Changing an antibody Fv against a bacterial glyoxalase-family protein

The starting design is an antibody Fv set against a glyoxalase/bleomycin resistance protein/dioxygenase from Pseudomonadota.

Target: MKYSVSIDVPDLAKGIAFYTDVFGVQEVARPIDVYAVLRGSGGQAFGIIQKPEGSEPAPETDDRRHYTRHWTPVHMDIEVDDFDATLDRLTAAGGTVEQVFDMENRPKTAFCADPFGNGFCLMETRD

Starting design: VH: EVQLLESGGGLVQPGGSLRLSCAASGFTPFNYLSSWVRQAPGKGLEWVSAIFNDQTLMYYADSVKGRFTISRDNSKNTLYLQMNSLRAEDTAVYYCAKTGLIIADEIFWGQGTLVTVSS VL: DIQMTQSPSSLSASVGDRVTITCRASQSITIALNWYQQKPGKAPKLLIYAADNLQSGVPSRFSGSGSGTDFTLTISSLQPEDFATYYCQQFYRVPWTFGQGTKVEIK

The predicted pose of the binder on its target:
């Protein structure tokens, strides 16, 4: 089984800038002008795709794309080496830190959101 | 199993038209960037056109812009290439291809259909 | 448009030889380069994607390297089934241009 992750954003340049500034991922291709491929240091790739605000997410639905914060039953867990520095870059780049879990003798974890309403968990790398 | 089957090739005079079809099986219509690639006899591969299904965005090589139109029918899972104002240099085997959206690590090719443009 | 230049255009080699094919882009394409093998009358077959990733089902004697403008496909020990034409293609941005091809022939 193979799978991939694509992140919808209202503006491609802003989407690329957020993930590159916060996580140090690199844009490795823009095969078409609304889709970019980013790659992390671990070799994982994911897509950023421009989908306009108010566009249809699926055929035969009344739903529209909105880039406000919302909860969904699926999210990414992102492990980083420099947790505190990443939170600082996240906030500076327009992301939101919603809750931080900083327990003694445990890796740090935070609930976060990108500026486009997508929630994710930030996790300190474990040793 | 993933399969791509081209049809619609043949012999046509300069200035004529043909419509190529590419029927897909084993795909969903939303997960791939669909394209046409051609190969003139004894020559290399040339990218011709692509379509992004989700937003109906179309892209063309300069050599075919204004003469060729890529389209799709999601209900039939079929890709089309309408070729107008054909020229001798359009003579080639035309392949359809489908590429996954992440780092192009997945690409599927049809068997090709021959288009011959000759007086 | 990004131009892709392959070298050599053709080569002759014996079974067991190490074969090296290069591809140069007219501007940086980062790692957005695929390598294909094509045999006469057949569609191209993906060998290497994103410069250095071996496609599933491709023998480990094939490898890719490079980034930016200069890329290499290597066959460490040529086998009888490897006599074919090889193409690079950039997917950094449309148009997704190919190199002109390298024909590998039996010596």
């Amino acid at each position: 089984m193979k799978y991939s992750v694509s992140i919808d954003v209202p503006d491609l340049a802003k989407g690329i800038a957020f993930y590159t500034d916060v996580f140090g991922v690199q844009e490795v291709a823009r095969p078409i002008d609304v889709y970019a491929v980013l790659r992390g240091s671990g070799g994982q790739a994911f897509g950023i795709i421009q989908k306009p605000e108010g566009s249809e997410p699926a055929p035969e639905t009344d739903d529209r794309r909105h880039y406000t914060r919302h909860w969904t039953p699926v999210h990414m867990d992102i492990e980083v080496d420099d947790f505190d520095a990443t939170l600082d870059r996240l906030t500076a780049a327009g992301g939101t830190v919603e809750q931080v879990f900083d327990m003694e003798n445990r890796p740090k974890t935070a609930f976060c959101a990108d500026p486009f309403g997508n929630g994710f968990c930030l996790m300190e790398t474990r040793d | 199993e993933v399969q791509l089957l081209e049809s619609g090739g043949g012999l046509v005079q300069p200035g004529g038209s043909l419509r190529l079809s590419c029927a897909a099986s084993g795909f969903t219509p939303f997960n791939y960037l669909s394209s046409w690639v051609r190969q003139a006899p004894g020559k290399g591969l040339e990218w011709v056109s692509a379509i992004f299904n989700d937003q109906t965005l179309m892209y063309y090589a300069d050599s075919v812009k204004g003469r060729f139109t890529i389209s799709r029918d999601n209900s039939k899972n079929t890709l089309y290439l309408q070729m107008n104002s054909l020229r001798a240099e359009d003579t080639a085997v035309y392949y359809c291809a489908k590429t996954g959206l992440i780092i192009a690590d997945e690409i599927f090719w049809g068997q090709g259909t021959l288009v011959t443009v000759s007086s | 448009d990004i131009q892709m230049t392959q070298s050599p255009s053709s080569l002759s080699a014996s079974v067991g030889d190490r074969v090296t094919i290069t591809c140069r882009a007219s501007q940086s394409i980062t790692i957005a380069l695929n390598w294909y093998q094509q045999k006469p009358g057949k569609a191209p077959k993906l060998l290497i994607y994103a410069a250095d990733n071996l496609q599933s089902g491709v023998p480990s004697r094939f490898s890719g390297s490079g980034s930016g403008t200069d890329f290499t496909l290597t066959i460490s020990s040529l086998q009888p089934e490897d006599f074919a034409t090889y193409y690079c293609q950039q997917f950094y941005r449309v148009p997704w241009t190919f190199g002109q091809g390298t024909k590998v022939e039996i010596k």

HC and LC mark the binder's heavy and light chains, each numbered sequentially, and residues with neither label belong to the target. Every structure and binding change here is computed, and none has been checked by measurement.

The Fv sits over the target stretch from Val28 to Tyr35. The LC meets Val28 through Pro31, HC CDR-H2 covers Ile32 through Val34, and HC CDR-H3 reaches Tyr35 and the strand around Ala45. HC Asp54 forms a salt bridge with Lys51. Each mutant is compared with the reference, the best design so far.

Mutant 1 combines HC F52L and HC Q55G. HC Phe52 rests against Ile32 and Ile49, while HC Gln55 hydrogen-bonds to the Gln50 backbone. The mutant is predicted to stick to the target worse than the reference, and is dropped. Neither smaller replacement keeps a steady contact, so either loss could be responsible.

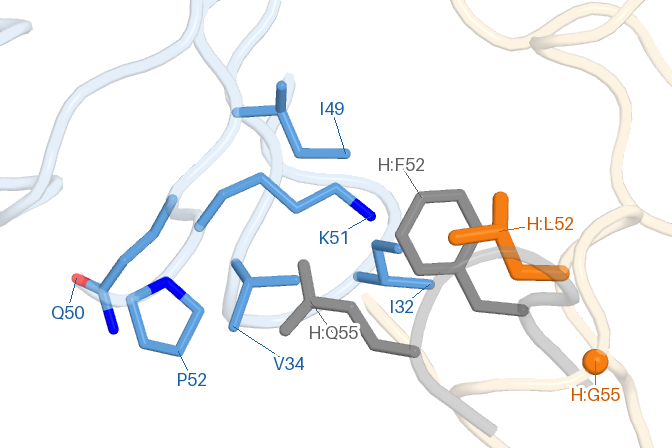
HC F52L and Q55G near Ile32, Ile49 and Gln50, with old side chains gray, new ones orange and target residues blue. Here and below, any dashes link polar atoms that lie close in one sampled model; the text follows the consensus of the predictions, so the two can differ.

Mutant 2 makes HC I103M, at a CDR-H3 position with no lasting target contact. The computed effect on binding is an improvement, and this becomes the reference. HC Met103 reaches Ala45, and HC Leu101 picks up Ile32. A longer, flexible side chain probably finds nonpolar surface that isoleucine misses.

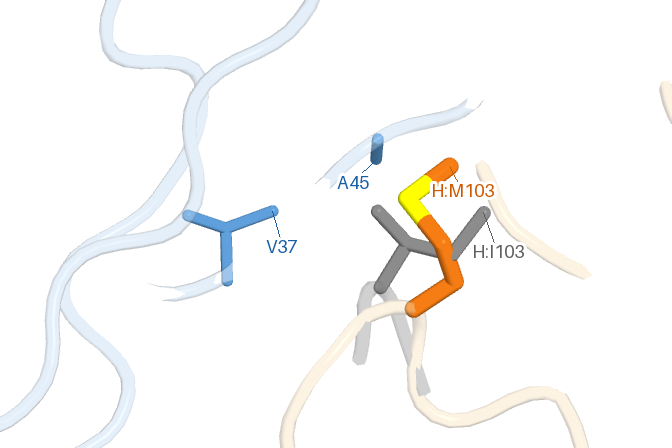
HC I103M beside Val37 and Ala45.

Mutant 3 tries HC F52W, enlarging the ring that lies against Ile32 and Ile49. Predicted affinity stays about level, so the reference stands. Tryptophan keeps the same partners, and HC Tyr59 gains a hydrogen bond to the Asp33 backbone. The site seems to accept either aromatic without rewarding extra bulk.

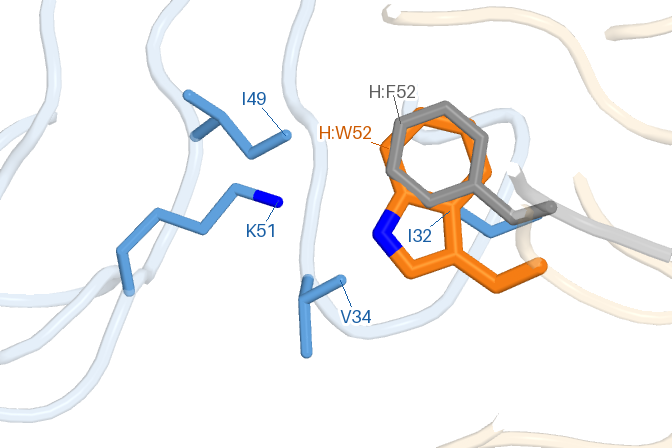
HC F52W with Ile32, Val34 and Ile49.

Mutant 4 introduces HC L101T, where leucine nestles against Pro31, Ile32 and Tyr35. In the model, this severely impairs binding, and the change is discarded. Threonine holds no steady contact, and HC Asn31 loses Ser6 and Tyr35, although HC Leu33 now meets Tyr35. A short, polar side chain is probably a poor substitute on this hydrophobic patch.

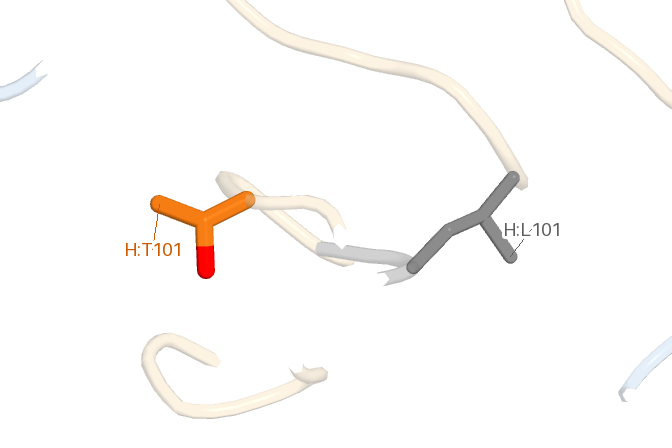
HC L101T, with the old binder laid onto the new pose and no target residue near enough to draw.

Mutant 5 carries LC T30W. LC Thr30 touches Val28 and hydrogen-bonds to its backbone. The variant is predicted to lose a great deal of affinity and is set aside. Tryptophan contacts Val28 and Arg39, but the hydrogen bond disappears, along with the one from HC Tyr59 to Asp33. Added bulk apparently cannot replace a well-placed hydroxyl and may shift the whole Fv.

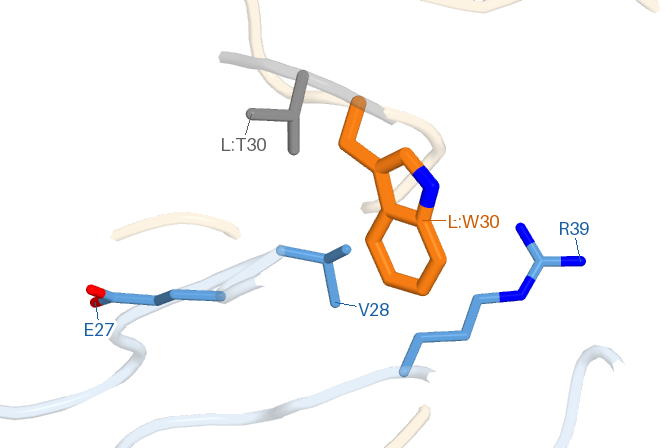
LC T30W near Glu27, Val28 and Arg39.

Mutant 6 pairs HC L57V with LC I29S. HC Leu57 leans on Val34, while LC Ile29 only grazes Val28. The modelled hold on the target loosens sharply, and neither change is kept. Valine hardly reaches Val34, and serine still only skims Val28. Shorter reach may be the cost, or serine may remove internal support for CDR-L1.

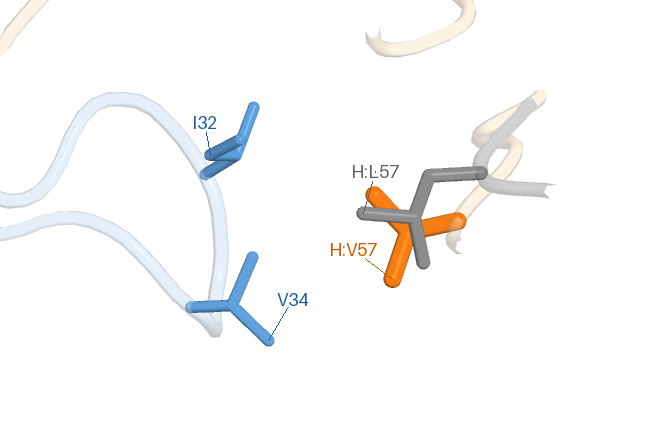
HC L57V beside Ile32 and Val34.

Mutant 7 brings LC I31L and LC Y92L. LC Ile31 contacts Arg39, and LC Tyr92 covers Val28 and Ala29 while its backbone hydrogen-bonds to that of Arg30. This binder is predicted to stick far worse than the reference, which stays. The model cannot place it reliably, so there are no new contacts to interpret and neither change can be singled out.

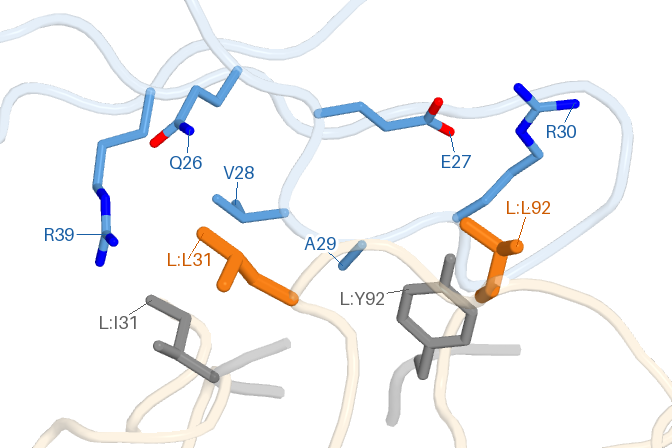
LC Y92L and I31L around Val28, Ala29, Arg30 and Arg39.

Mutant 8 makes HC F30R and HC I102L. HC Phe30 has no stable partner on the target, and HC Ile102 contacts Ser4 and Phe46. The predicted effect is an improvement, and both changes enter the reference. Arginine just brushes Pro57, while leucine settles against Ala45 and Phe46. Leucine's shape may suit this strand better, though the pair shares the credit.

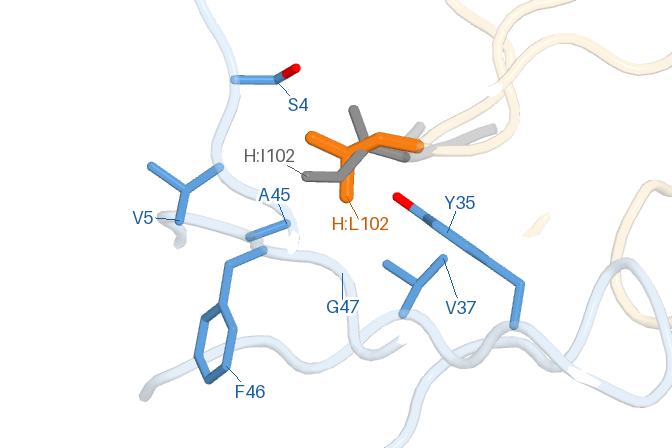
HC I102L among Ser4, Val37, Ala45 and Phe46.

Mutant 9 tests HC R30L, replacing the arginine that brushes Pro57. Computed affinity stays roughly level, and the arginine remains. Leucine finds no steady partner, and HC Phe52 loses its contact with Val34. A charge here seems dispensable, which hints that HC Leu102 matters more in the previous gain.

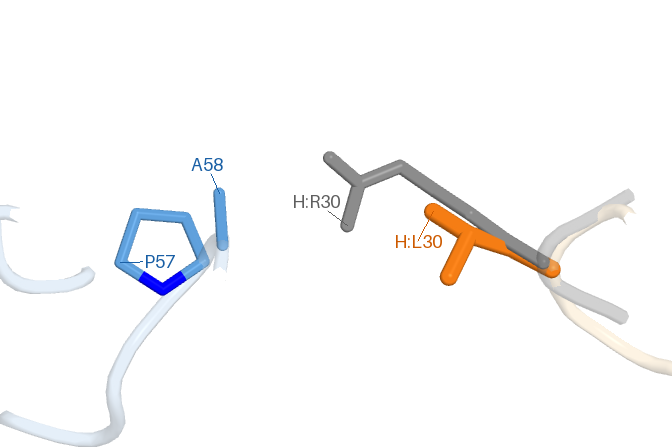
HC R30L near Pro57 and Ala58.

Mutant 10 combines HC L101I and HC M103I. HC Leu101 lies against Pro31, Ile32 and Tyr35, and HC Met103 against Ala45. Together the changes are predicted to impair binding badly, and both are dropped. HC Ile101 keeps the same partners, but HC Ile103 loses Ala45 and merely skims Val37. Undoing the gain of mutant 2 probably contributes, and branching close to the backbone at HC 101 may too.

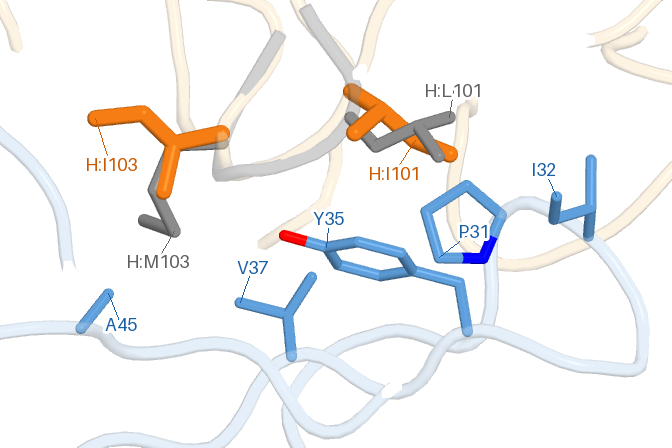
HC L101I and M103I with Pro31, Ile32, Tyr35, Val37 and Ala45.

Mutant 11 joins HC F52L with HC Y59L. HC Phe52 contacts Ile32, Val34 and Ile49, while HC Tyr59 covers Ile32 and Asp33 and hydrogen-bonds to the Asp33 backbone. The variant loses much of its predicted affinity and is not kept. HC Leu52 makes only glancing contact, and HC Leu59 retains just Ile32. A new salt bridge from HC Asp105 to Lys2 apparently cannot offset the lost rings and hydrogen bond.

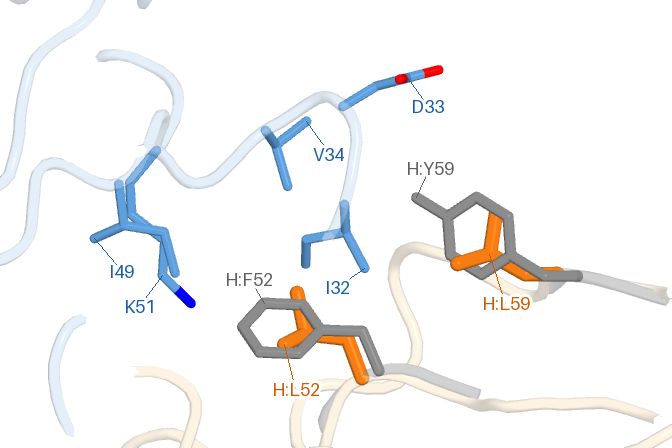
HC F52L and Y59L around Ile32, Asp33, Val34 and Ile49.

Mutant 12 carries HC L102S, at the leucine resting on Ala45 and Phe46. The computed hold on the target loosens, so leucine stays. Serine only grazes Ser4 and Tyr35. Although HC Met103 gains Val37 and HC Asn31 gains Ile49, a small polar residue probably leaves too much of the strand uncovered.

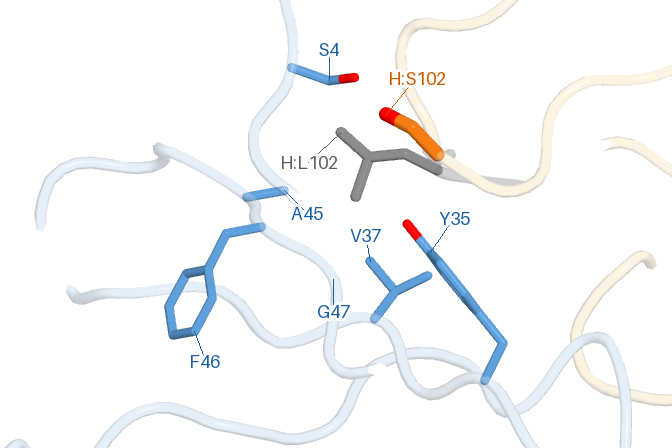
HC L102S near Ser4, Tyr35, Ala45 and Phe46.

Mutant 13 makes HC E106L and LC R93G. HC Glu106 has no regular target contact, and LC Arg93 lightly touches Arg30 and Pro31. The mutant is expected to stick worse than the reference and is discarded. Contacts at both positions look much as before, so they do not explain the result. HC Leu101 does trade Ile32 and Tyr35 for Lys2 and Tyr3, suggesting an indirect shift.

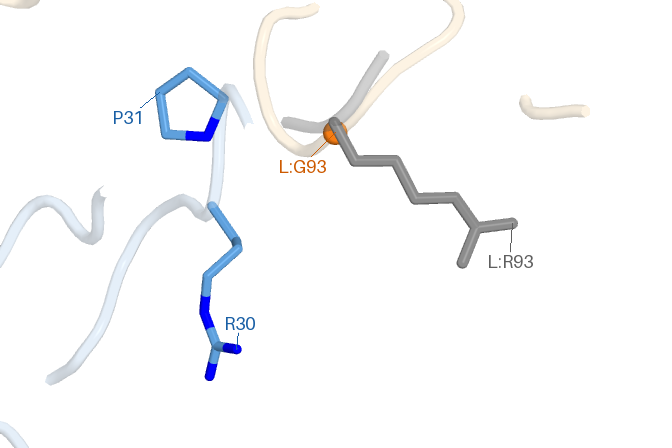
LC R93G beside Arg30 and Pro31.

Mutant 14 pairs HC Y59R with LC A32W. HC Tyr59 lies over Ile32 and Asp33, hydrogen-bonding to the latter's backbone, and LC Ala32 makes faint contact with Val28 and Ala29. The predicted effect is a large reduction in binding, leaving the reference in place. No trustworthy pose emerges. Losing the tyrosine or crowding the interface with tryptophan could be the cause, but both are guesses.

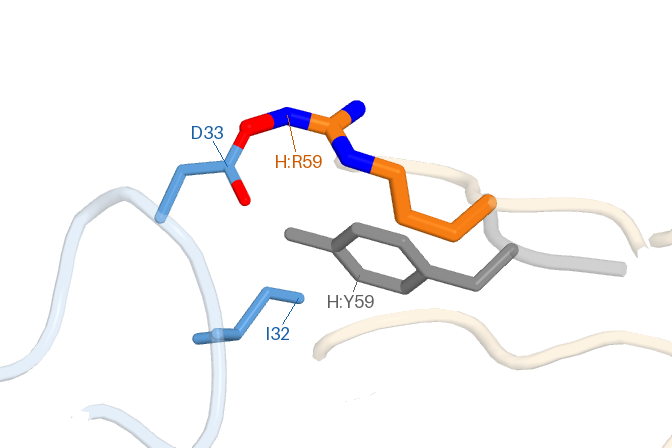
HC Y59R near Ile32 and Asp33.

Mutant 15 brings HC M103F and LC F91W. HC Met103 contacts Ala45, and LC Phe91 contacts Ala29. Predicted affinity rises, and this becomes the reference. HC Phe103 spans Val37 and Ala45, while LC Trp91 spreads across Val28, Ala29 and Pro31. Broad rings plausibly cover these small nonpolar side chains more fully, though the contribution of each change is unknown.

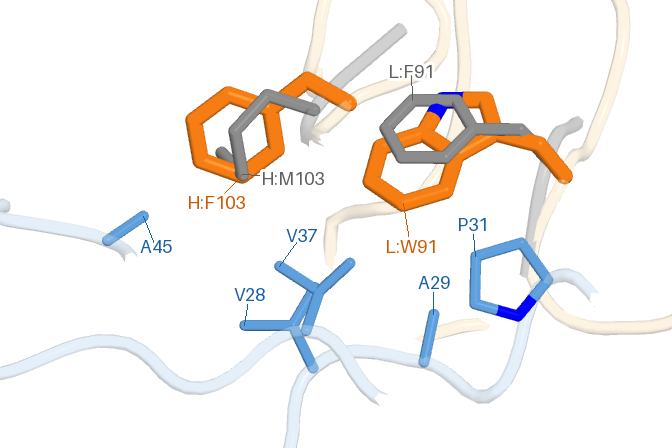
LC F91W and HC M103F with Val28, Ala29, Pro31, Val37 and Ala45.

Mutant 16 tries LC I31D, where isoleucine sits against Val28 and Arg39. The change impairs modelled binding and is dropped. Aspartate forms a salt bridge with Arg39 but gives up Val28, which LC Trp91 also loses, and HC Phe103 moves from Val37 to Arg39. The charge pair probably does not repay the lost hydrophobic packing and the cost of shedding water.

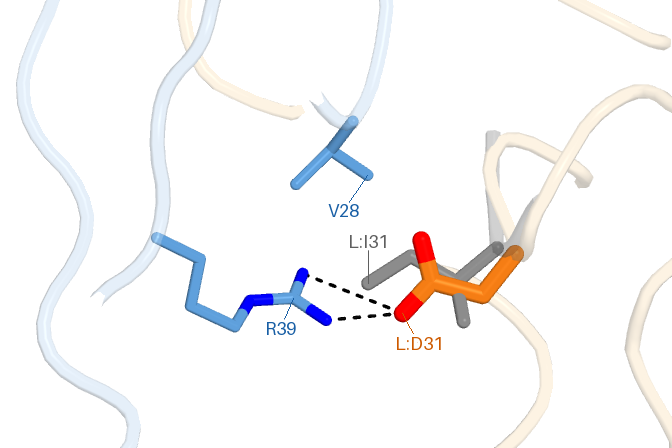
LC I31D beside Val28 and Arg39.

Mutant 17 combines HC Y59V and LC V94G. HC Tyr59 contacts Ile32 and hydrogen-bonds to the Asp33 backbone, while LC Val94 skims Pro31, Ile32 and Asp33. The variant loses predicted affinity, and the reference stands. HC Val59 has no steady contact, and LC Gly94 only brushes Arg30 and Pro31. LC Arg93 pairs with Glu27 but also nears the like-charged Arg30. The missing tyrosine is a plausible cause, as is a floppier CDR-L3.

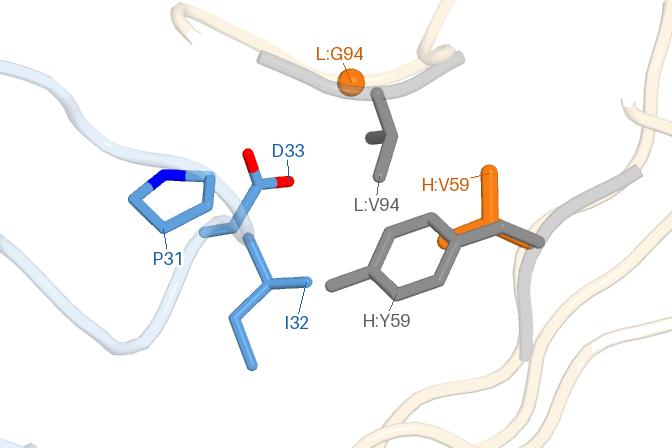
LC V94G and HC Y59V around Pro31, Ile32 and Asp33.

The best design overall is mutant 15, which differs from the start by HC F30R, I102L and I103F and LC F91W. It is predicted to bind far better than the start, with a confidently modelled interface.

Final design: VH: EVQLLESGGGLVQPGGSLRLSCAASGFTPRNYLSSWVRQAPGKGLEWVSAIFNDQTLMYYADSVKGRFTISRDNSKNTLYLQMNSLRAEDTAVYYCAKTGLLFADEIFWGQGTLVTVSS VL: DIQMTQSPSSLSASVGDRVTITCRASQSITIALNWYQQKPGKAPKLLIYAADNLQSGVPSRFSGSGSGTDFTLTISSLQPEDFATYYCQQWYRVPWTFGQGTKVEIK

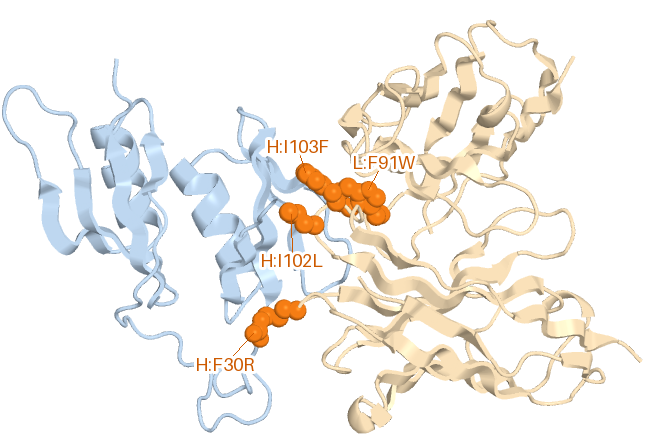
The whole final complex, with the target pale blue, the binder pale orange and side chains that differ from the start as orange spheres.

For this target, the predictions favor broad hydrophobic coverage, with CDR-H3 central to it. They prefer leucine at HC 101 against Ile32 and Tyr35, leucine at HC 102 against Ala45 and Phe46, and a far-reaching nonpolar side chain at HC 103, such as methionine or phenylalanine. Around Val28 to Pro31, they favor LC Ile31 and the hydrogen-bonding LC Thr30.

Evidence from paired changes is less direct, but it supports LC Trp91 and LC Tyr92 on that same stretch, and an aromatic at HC 52, HC Leu57 and HC Tyr59 around Ile32 to Val34. HC 30 appears tolerant. The predictions argue against small polar residues at HC 101 or 102, tryptophan at LC 30, and trading the packing at LC 31 for a salt bridge.